The target is 5-hydroxyisourate hydrolase-like isoform X2, from Acipenseroidei.

Target sequence: MTLETMTQVHRSPLTTHVLNTARGAPAANLALSLYRLEGPPNLQEWRPLTCGVTNSDGRCPDLVSPETFTAGMYKMRFETGDYWNKLGETSFYPYVEIAFNIIDPSQKYHIPLLLSQFSYSTYRGS

Starting minibinder sequence: HNAVVFIVIVPPNEDTMEKVLRELLRGLRFLIDEARREGDEDEAEEIEAVYEEVRRMLEDFIRRRQ

Backbone model:
Amino acid sequence: MTLETMTQVHRSPLTTHVLNTARGAPAANLALSLYRLEGPPNLQEWRPLTCGVTNSDGRCPDLVSPETFTAGMYKMRFETGDYWNKLGETSFYPYVEIAFNIIDPSQKYHIPLLLSQFSYSTYRGS
Amino acid sequence: HNAVVFIVIVPPNEDTMEKVLRELLRGLRFLIDEARREGDEDEAEEIEAVYEEVRRMLEDFIRRRQ
């Protein structure tokens, strides 16, 4: 069984990729959390679904399984302040949260984060 | 599909703004090259669209500084 075969069989429909643009390299060892907004309309809360740390490629595999990925509002919280602190630097942003709506959970969503000490960027890929 | 881009930049000065934009382009190029090595041409083309948007921003910024 190869790495590509494994990723084909169990690939998460929601993926991310964190890049340190100041260094031109993946942001490894960056903590992140995935949440889904749940509850009645007057008492909605962010329910933690997954937490993880980016690997050496700046990726966090297996964020969510296709069987449990449903329509709704999600957010990813990236602990970017802690990331820069471990590198001996500071960032204007203590953390980054990206919220997004999933209308069709059968599709694939790629939500990358490109960051530096003074900026962050994202785009929606597939 | 058109790429959707969300960019937040808080640079302390114009030299830092230019540096940040150039660093962003470098990062996008890295991601394009990675996607192509993995054979994912659709992803590469999506990132190319984002790259061109950021390149245009940098060119406009440089022109205004003159």
């Amino acid at each position: 069984m190869t790495l590509e075969t494994m990723t084909q069989v169990h690939r998460s429909p929601l993926t991310t990729h964190v890049l340190n643009t100041a260094r031109g390299a993946p942001a490894a060892n960056l903590a992140l959390s995935l949440y889904r907004l749940e509850g009645p309309p007057n008492l909605q809360e962010w329910r933690p679904l997954t937490c993880g740390v980016t690997n050496s490629d700046g990726r966090c595999p297996d964020l969510v399984s296709p069987e449990t990925f449903t329509a709704g509002m999600y957010k990813m919280r990236f602990e970017t302040g802690d990331y820069w602190n471990k590198l001996g630097e500071t960032s204007f942003y203590p953390y980054v949260e990206i919220a997004f709506n999933i209308i069709d959970p059968s599709q694939k969503y790629h939500i990358p984060l490109l960051l530096s000490q003074f900026s962050y960027s994202t785009y929606r890929g597939s | 599909h058109n790429a959707v881009v969300f960019i937040v930049i808080v640079p302390p000065n114009e030299d830092t703004m230019e540096k940040v934009l150039r660093e962003l382009l470098r990062g996008l190029r890295f991601l394009i090259d990675e996607a192509r090595r993995e054979g994912d041409e659709d992803e590469a083309e999506e990132i190319e669209a984002v790259y061109e948007e950021v390149r245009r921003m940098l060119e406009d910024f440089i022109r205004r500084r003159q």

Every structure described here, and every gain, loss or tie in binding, is computed rather than measured.

## Mutant 1

Per the model, mutating Phe6 to Tyr and Ile7 to Val in the binder's strand probably leaves recognition of the target intact. Tyr6 keeps the backbone hydrogen bond to target Thr122 but stops packing against Thr122 and Tyr120, and binder Val4 loses its backbone bond to target Arg124. Position 7 only grazes the target with either side chain. The starting design remains the running best.

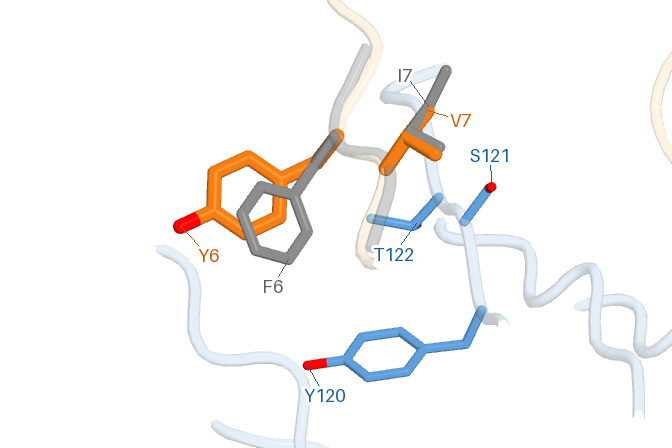
Phe6 to Tyr and Ile7 to Val, with old side chains gray, new ones orange, and target Tyr120, Ser121 and Thr122 blue. In every panel, a dashed line is a polar contact in that particular model; the discussion ignores those that don't recur across predictions.

## Mutant 2

Our model estimates that Phe6 to Val in the strand, with Gly27 to Ile and Leu31 to Trp in the first helix, diminishes binding. The mutant cannot be placed reliably on the target. Previously, Leu31 rests against target His17, Leu19 and Leu114, with Gly27 close by. Two larger side chains may crowd this patch, though the strand mutation could also contribute.

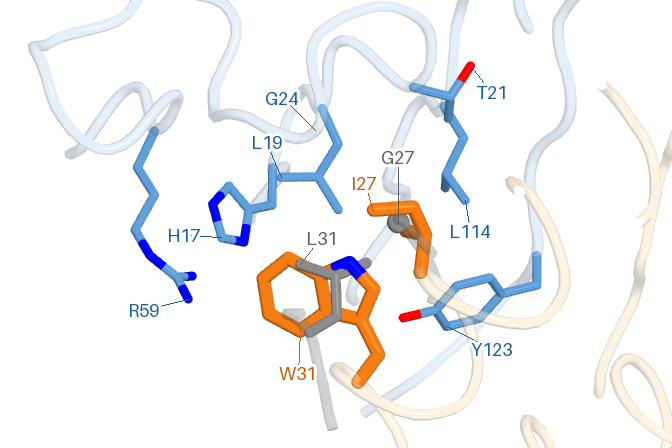
Leu31 to Trp and Gly27 to Ile, with target residues including His17, Leu19, Thr21 and Leu114.

## Mutant 3

Against the target, the variant with Glu23 to Thr and Leu28 to Lys, both in the first helix, is predicted to perform worse than the running best. Its binding position is uncertain. In the running best, Glu23 meets target Thr21 and Ala22, and Leu28 meets target Leu114. Burying a charged lysine against that leucine is a plausible cost, but neither mutation is tested alone.

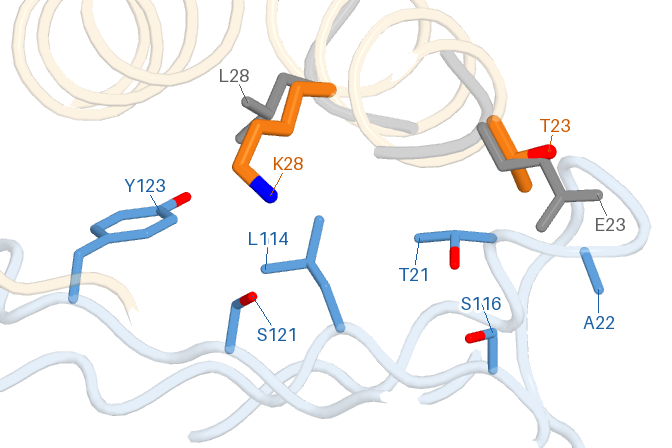
Glu23 to Thr and Leu28 to Lys laid onto the earlier pose, with target residues including Thr21, Ala22 and Leu114.

## Mutant 4

Here Val10 to Ala, in the loop after the binder's strand, raises predicted binding. Alanine retains the contacts with target Phe92 and Tyr93 and the backbone bond to Phe118, while its backbone gains a hydrogen bond to Tyr93. The smaller side chain may let the loop settle better against these rings. Elsewhere, binder Arg26 gains a bond to target Ala22, while binder Val4 loses its bond to target Arg124. This mutant becomes the running best.

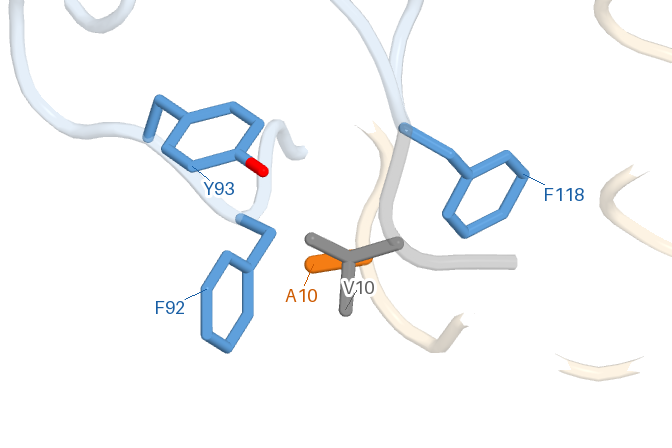
Val10 to Ala, with target Phe92, Tyr93 and Phe118.

## Mutant 5

Per the model, combining Ile7 to Val and Val8 to Gln in the strand with Lys19 to Met and Leu24 to Trp in the first helix probably impairs recognition severely. Trp24 hydrogen-bonds to target Ser121 but gives up leucine's contact with target Leu114. Gln8 still lies against target Tyr93 and Tyr120, and positions 7 and 19 have little contact to lose. The lost hydrophobic contact is therefore a reasonable suspect, though not an isolated one.

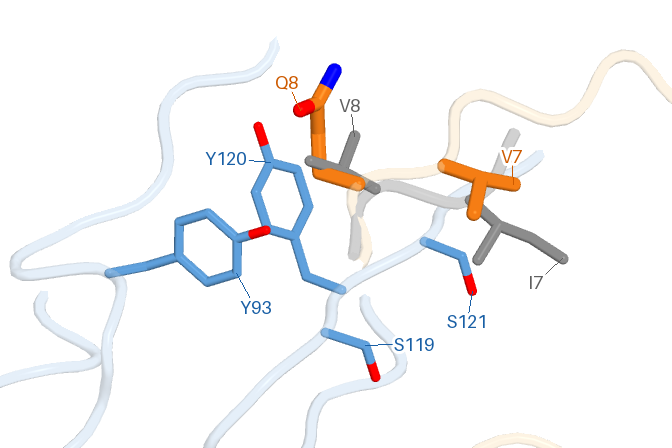
Val8 to Gln and Ile7 to Val, with target Tyr93, Ser119, Tyr120 and Ser121.

## Mutant 6

Our model estimates that Leu24 to Phe and Phe30 to Met, both in the first helix, diminish binding. Phe24 preserves the contacts with target Leu114 and Ser121, whereas Met30 leaves target Leu19 and Pro26 for Gly24 and Ala25. A flat ring may cover the leucine and proline better than a flexible chain does. Binder Val8 and Glu46 also lose hydrogen bonds to the target.

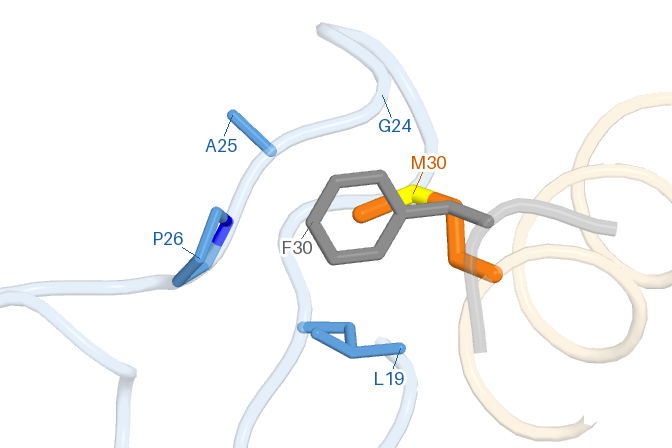
Phe30 to Met, with target Leu19, Gly24, Ala25 and Pro26.

## Mutant 7

The variant with Val5 to Ile in the strand and Glu23 to Gln in the first helix is predicted to perform better than the running best. Isoleucine, one carbon larger, keeps the contact with target Tyr123 and also reaches Ser121. Gln23 sits against target Thr21 and Ala22 like glutamate, but without the charge. Either fuller packing or charge removal could help, and both mutations carry forward.

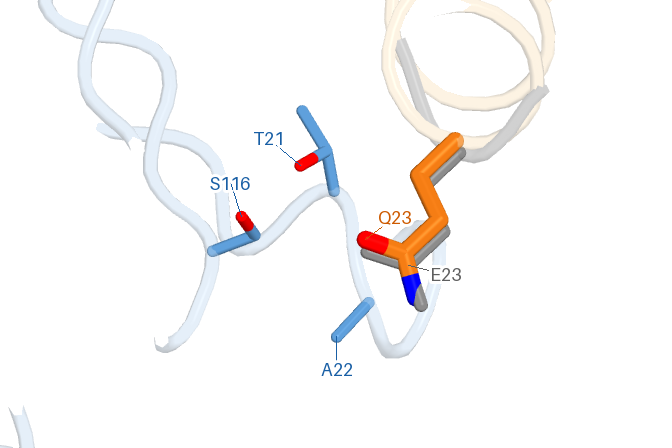
Glu23 to Gln, with target Thr21, Ala22 and Ser116.

## Mutant 8

Here Val8 to Asn and Ile9 to Met, at the end of the binder's strand, raise predicted binding. Asn8 stays paired with target Tyr120 but no longer leans on Tyr93. Met9 settles against target Ser119, and its backbone bonds to target Tyr93 as binder Ala10 loses that bond. The segment may fit better in this arrangement, and the pair joins the running best.

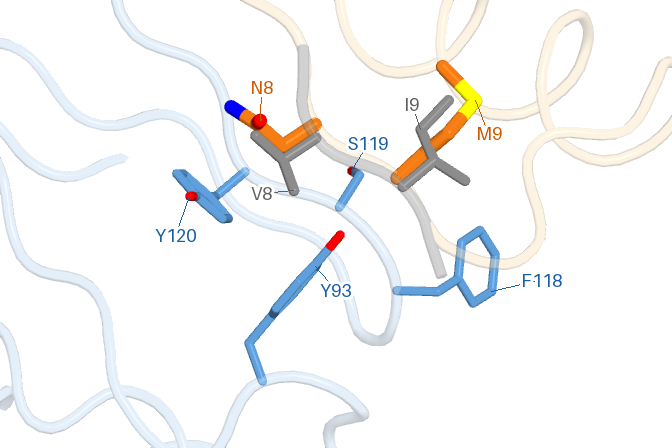
Val8 to Asn and Ile9 to Met, with target Tyr93, Phe118, Ser119 and Tyr120.

## Mutant 9

Per the model, Asn2 to His in the strand, Val20 to Thr in the first helix and Glu46 to Thr in the second probably enhance recognition. His2 replaces a simple contact with backbone hydrogen bonds to target Ser126. Thr46 rests on target Tyr123, where glutamate had no stable partner, while Thr20 draws back from target Ser119. Binder Glu34, Glu38 and Glu43 gain polar links to target His17, Arg59 and Tyr123, respectively. The benefit may be spread across these sites, and all three mutations are kept.

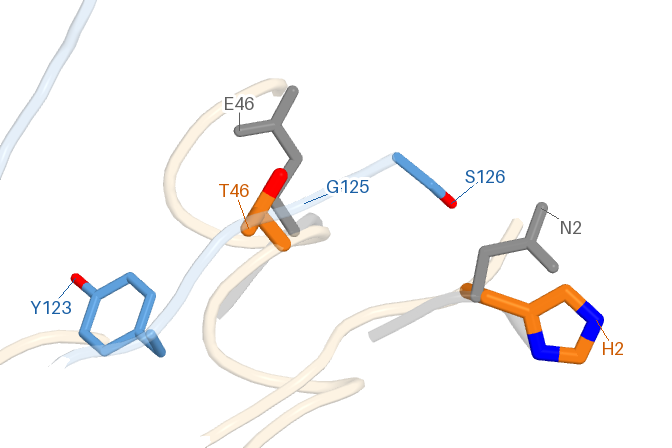
Asn2 to His and Glu46 to Thr, with target Tyr123, Gly125 and Ser126.

## Mutant 10

Our model estimates that Phe30 to Val, Glu34 to Lys and Glu38 to Ala, along the first helix, greatly diminish binding. Both salt bridges to target Arg59 disappear, and Val30 touches target Gly24 instead of covering Leu19 and Pro26. The binder shifts, breaking the backbone bonds of its His2 and Val4. Losing the negative charges opposite an arginine, together with the aromatic ring, plausibly unseats the helix.

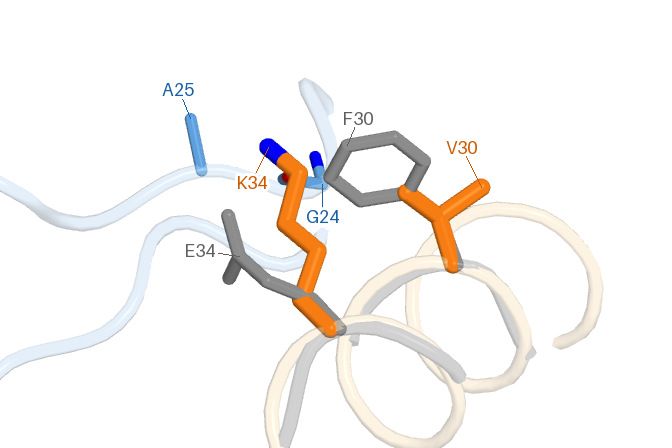
Glu34 to Lys and Phe30 to Val, with the old binder laid onto the new pose beside target Gly24 and Ala25.

## Mutant 11

Against the target, the variant with Phe6 to Tyr and Asn8 to Val in the strand and Ala10 to Pro in the loop is predicted to perform on par with the running best. Positions 6 and 8 keep their backbone pairing. Proline, which has no amide hydrogen, loses the bond to target Phe118 but touches Tyr93 as well as Phe92, perhaps in compensation. The running best is unchanged.

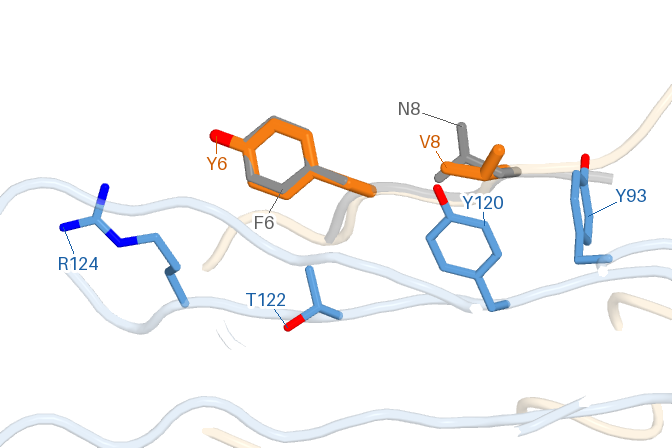
Asn8 to Val and Phe6 to Tyr, with target Tyr93, Tyr120, Thr122 and Arg124.

## Mutant 12

Here Gly27 to Ala and Glu34 to Leu, in the first helix, keep predicted binding steady. Ala27 gains contact with target Thr21. Leu34 gives up the links to target His17 and Arg59, but also removes a negative charge near target Asp57. These effects may cancel, particularly with binder Glu38 still bridging to the arginine. Neither mutation is kept.

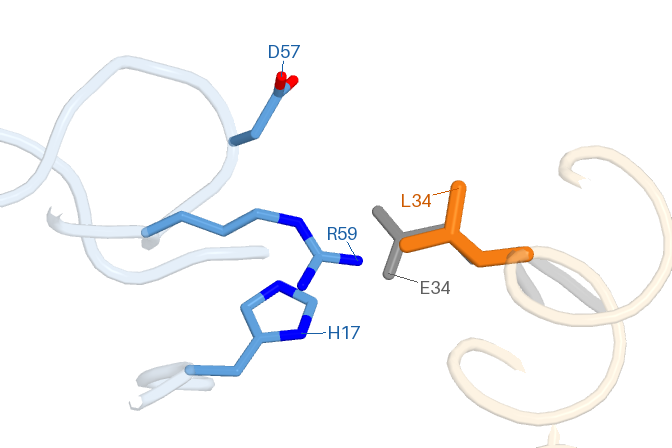
Glu34 to Leu, with target His17, Asp57 and Arg59.

## Mutant 13

Per the model, Phe6 to Tyr and Asn8 to Val in the strand, with Asp15 to Pro and Lys19 to Arg in the first helix, probably impair recognition. Strand pairing holds, Arg19 loses lysine's contact with target Phe118, and position 15 has no lasting contact either way. Both strand mutations appear in the neutral mutant 11, so suspicion falls on the helix, which proline may disturb. The contacts do not settle the cause.

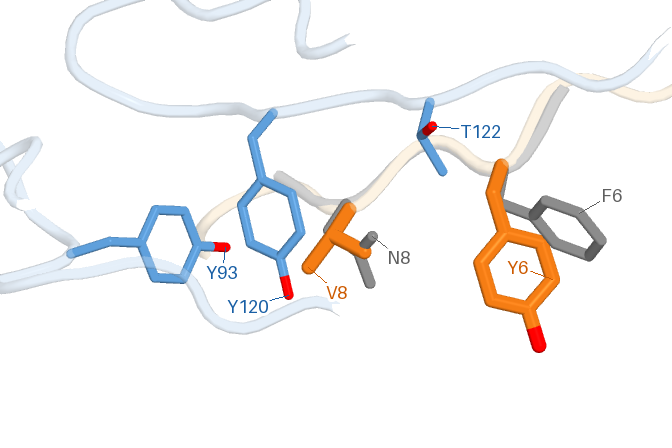
Asn8 to Val and Phe6 to Tyr, with target Tyr93, Tyr120 and Thr122.

## Mutant 14

Our model estimates that Phe6 to Tyr in the strand, Lys19 to Arg and Phe30 to Tyr in the first helix, and Val50 to Ala in the second together boost binding. Both tyrosines preserve the phenylalanines' contacts, while Arg19 leaves target Phe118 and Ala50 recedes from target Tyr123. These local changes do not explain the gain. It may be indirect, since binder Asn8 and Arg26 gain hydrogen bonds to target Ser119 and Thr21, respectively, and binder Pro12 meets target Phe118. All four mutations carry forward.

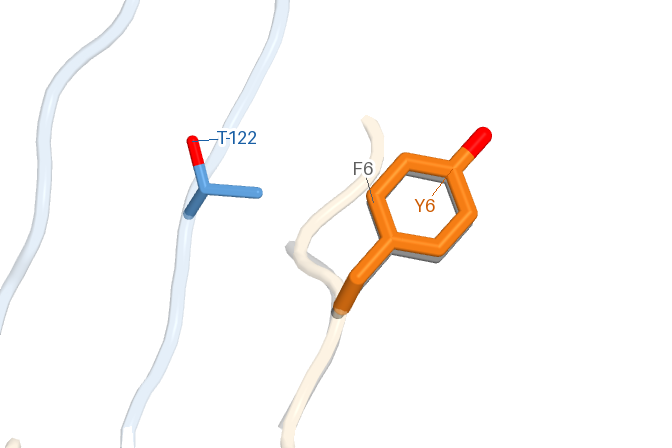
Phe6 to Tyr, with target Thr122.

## Mutant 15

The Gly27 to Ala variant, altered only in the first helix, is predicted to perform worse than the running best. The new methyl group touches target Thr21, but the contacts just gained by binder Asn8, Pro12 and Arg26 vanish, although others form. It may nudge a closely fitted helix. The same mutation is part of the neutral mutant 12, so its cost seems to depend on the surrounding residues.

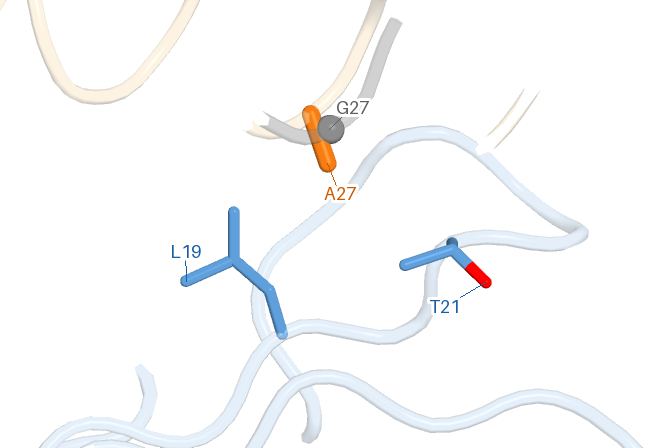
Gly27 to Ala, with target Leu19 and Thr21.

## Mutant 16

Here Val4 to Thr, in the binder's strand, keeps predicted binding steady. The two similarly shaped residues make the same backbone hydrogen bond to target Arg124, which probably explains the tie. The mutation is not kept.

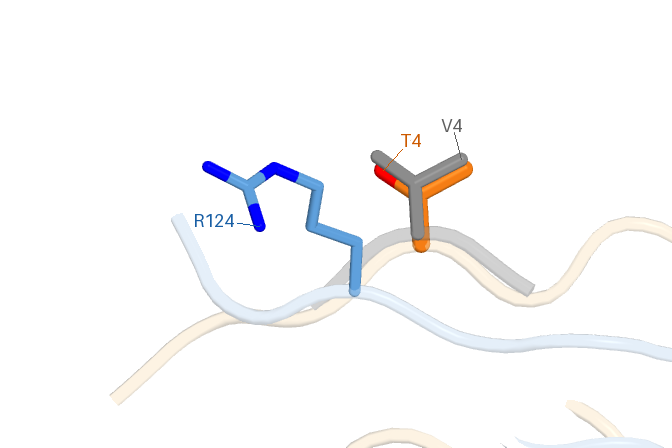
Val4 to Thr, with target Arg124.

## The design and its interface

The overall best is mutant 14, which has a confidently modelled interface and is predicted to bind far better than the starting design.

Final sequence: HHAVIYINMAPPNEDTMERTLRQLLRGLRYLIDEARREGDEDEAETIEAAYEEVRRMLEDFIRRRQ

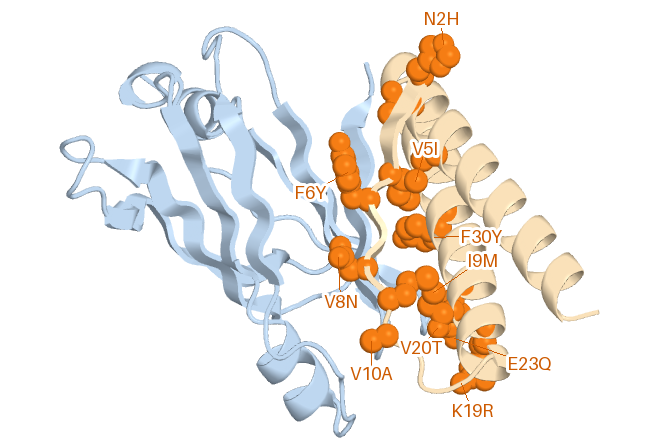
The whole final complex, with the target pale blue, the binder pale orange and side chains that differ from the start as orange spheres.

The predictions favor a binder strand and loop whose positions 2, 4, 6, 8 and 10 pair through the backbone with target Ser126, Arg124, Thr122, Tyr120 and Phe118. Side chains here have some freedom: Val or Thr at 4, Phe or Tyr at 6, and Asn or Val at 8. Alanine over valine at 10 is the only gain traced to a single mutation. His2, Ile5, Met9 and Gln23 each enter the binder as part of a favorable group.

On the first helix, the predictions favor leucines at 24, 28 and 31 against target Leu114, an aromatic ring at 30 over target Leu19 and Pro26, and glycine at 27. Target Arg59 appears to want an acidic partner, supplied by binder Glu34 and Glu38, though Glu34 is replaceable in one combination. From the second helix, Glu43 hydrogen-bonds to target Tyr123, while binder Thr46 and Ile47 pack around it.

The changes to avoid, all inferred from combined mutations, are bulky replacements at binder positions 24, 27 and 31, a charge at 28, loss of the ring at 30, and removal of both acids facing target Arg59.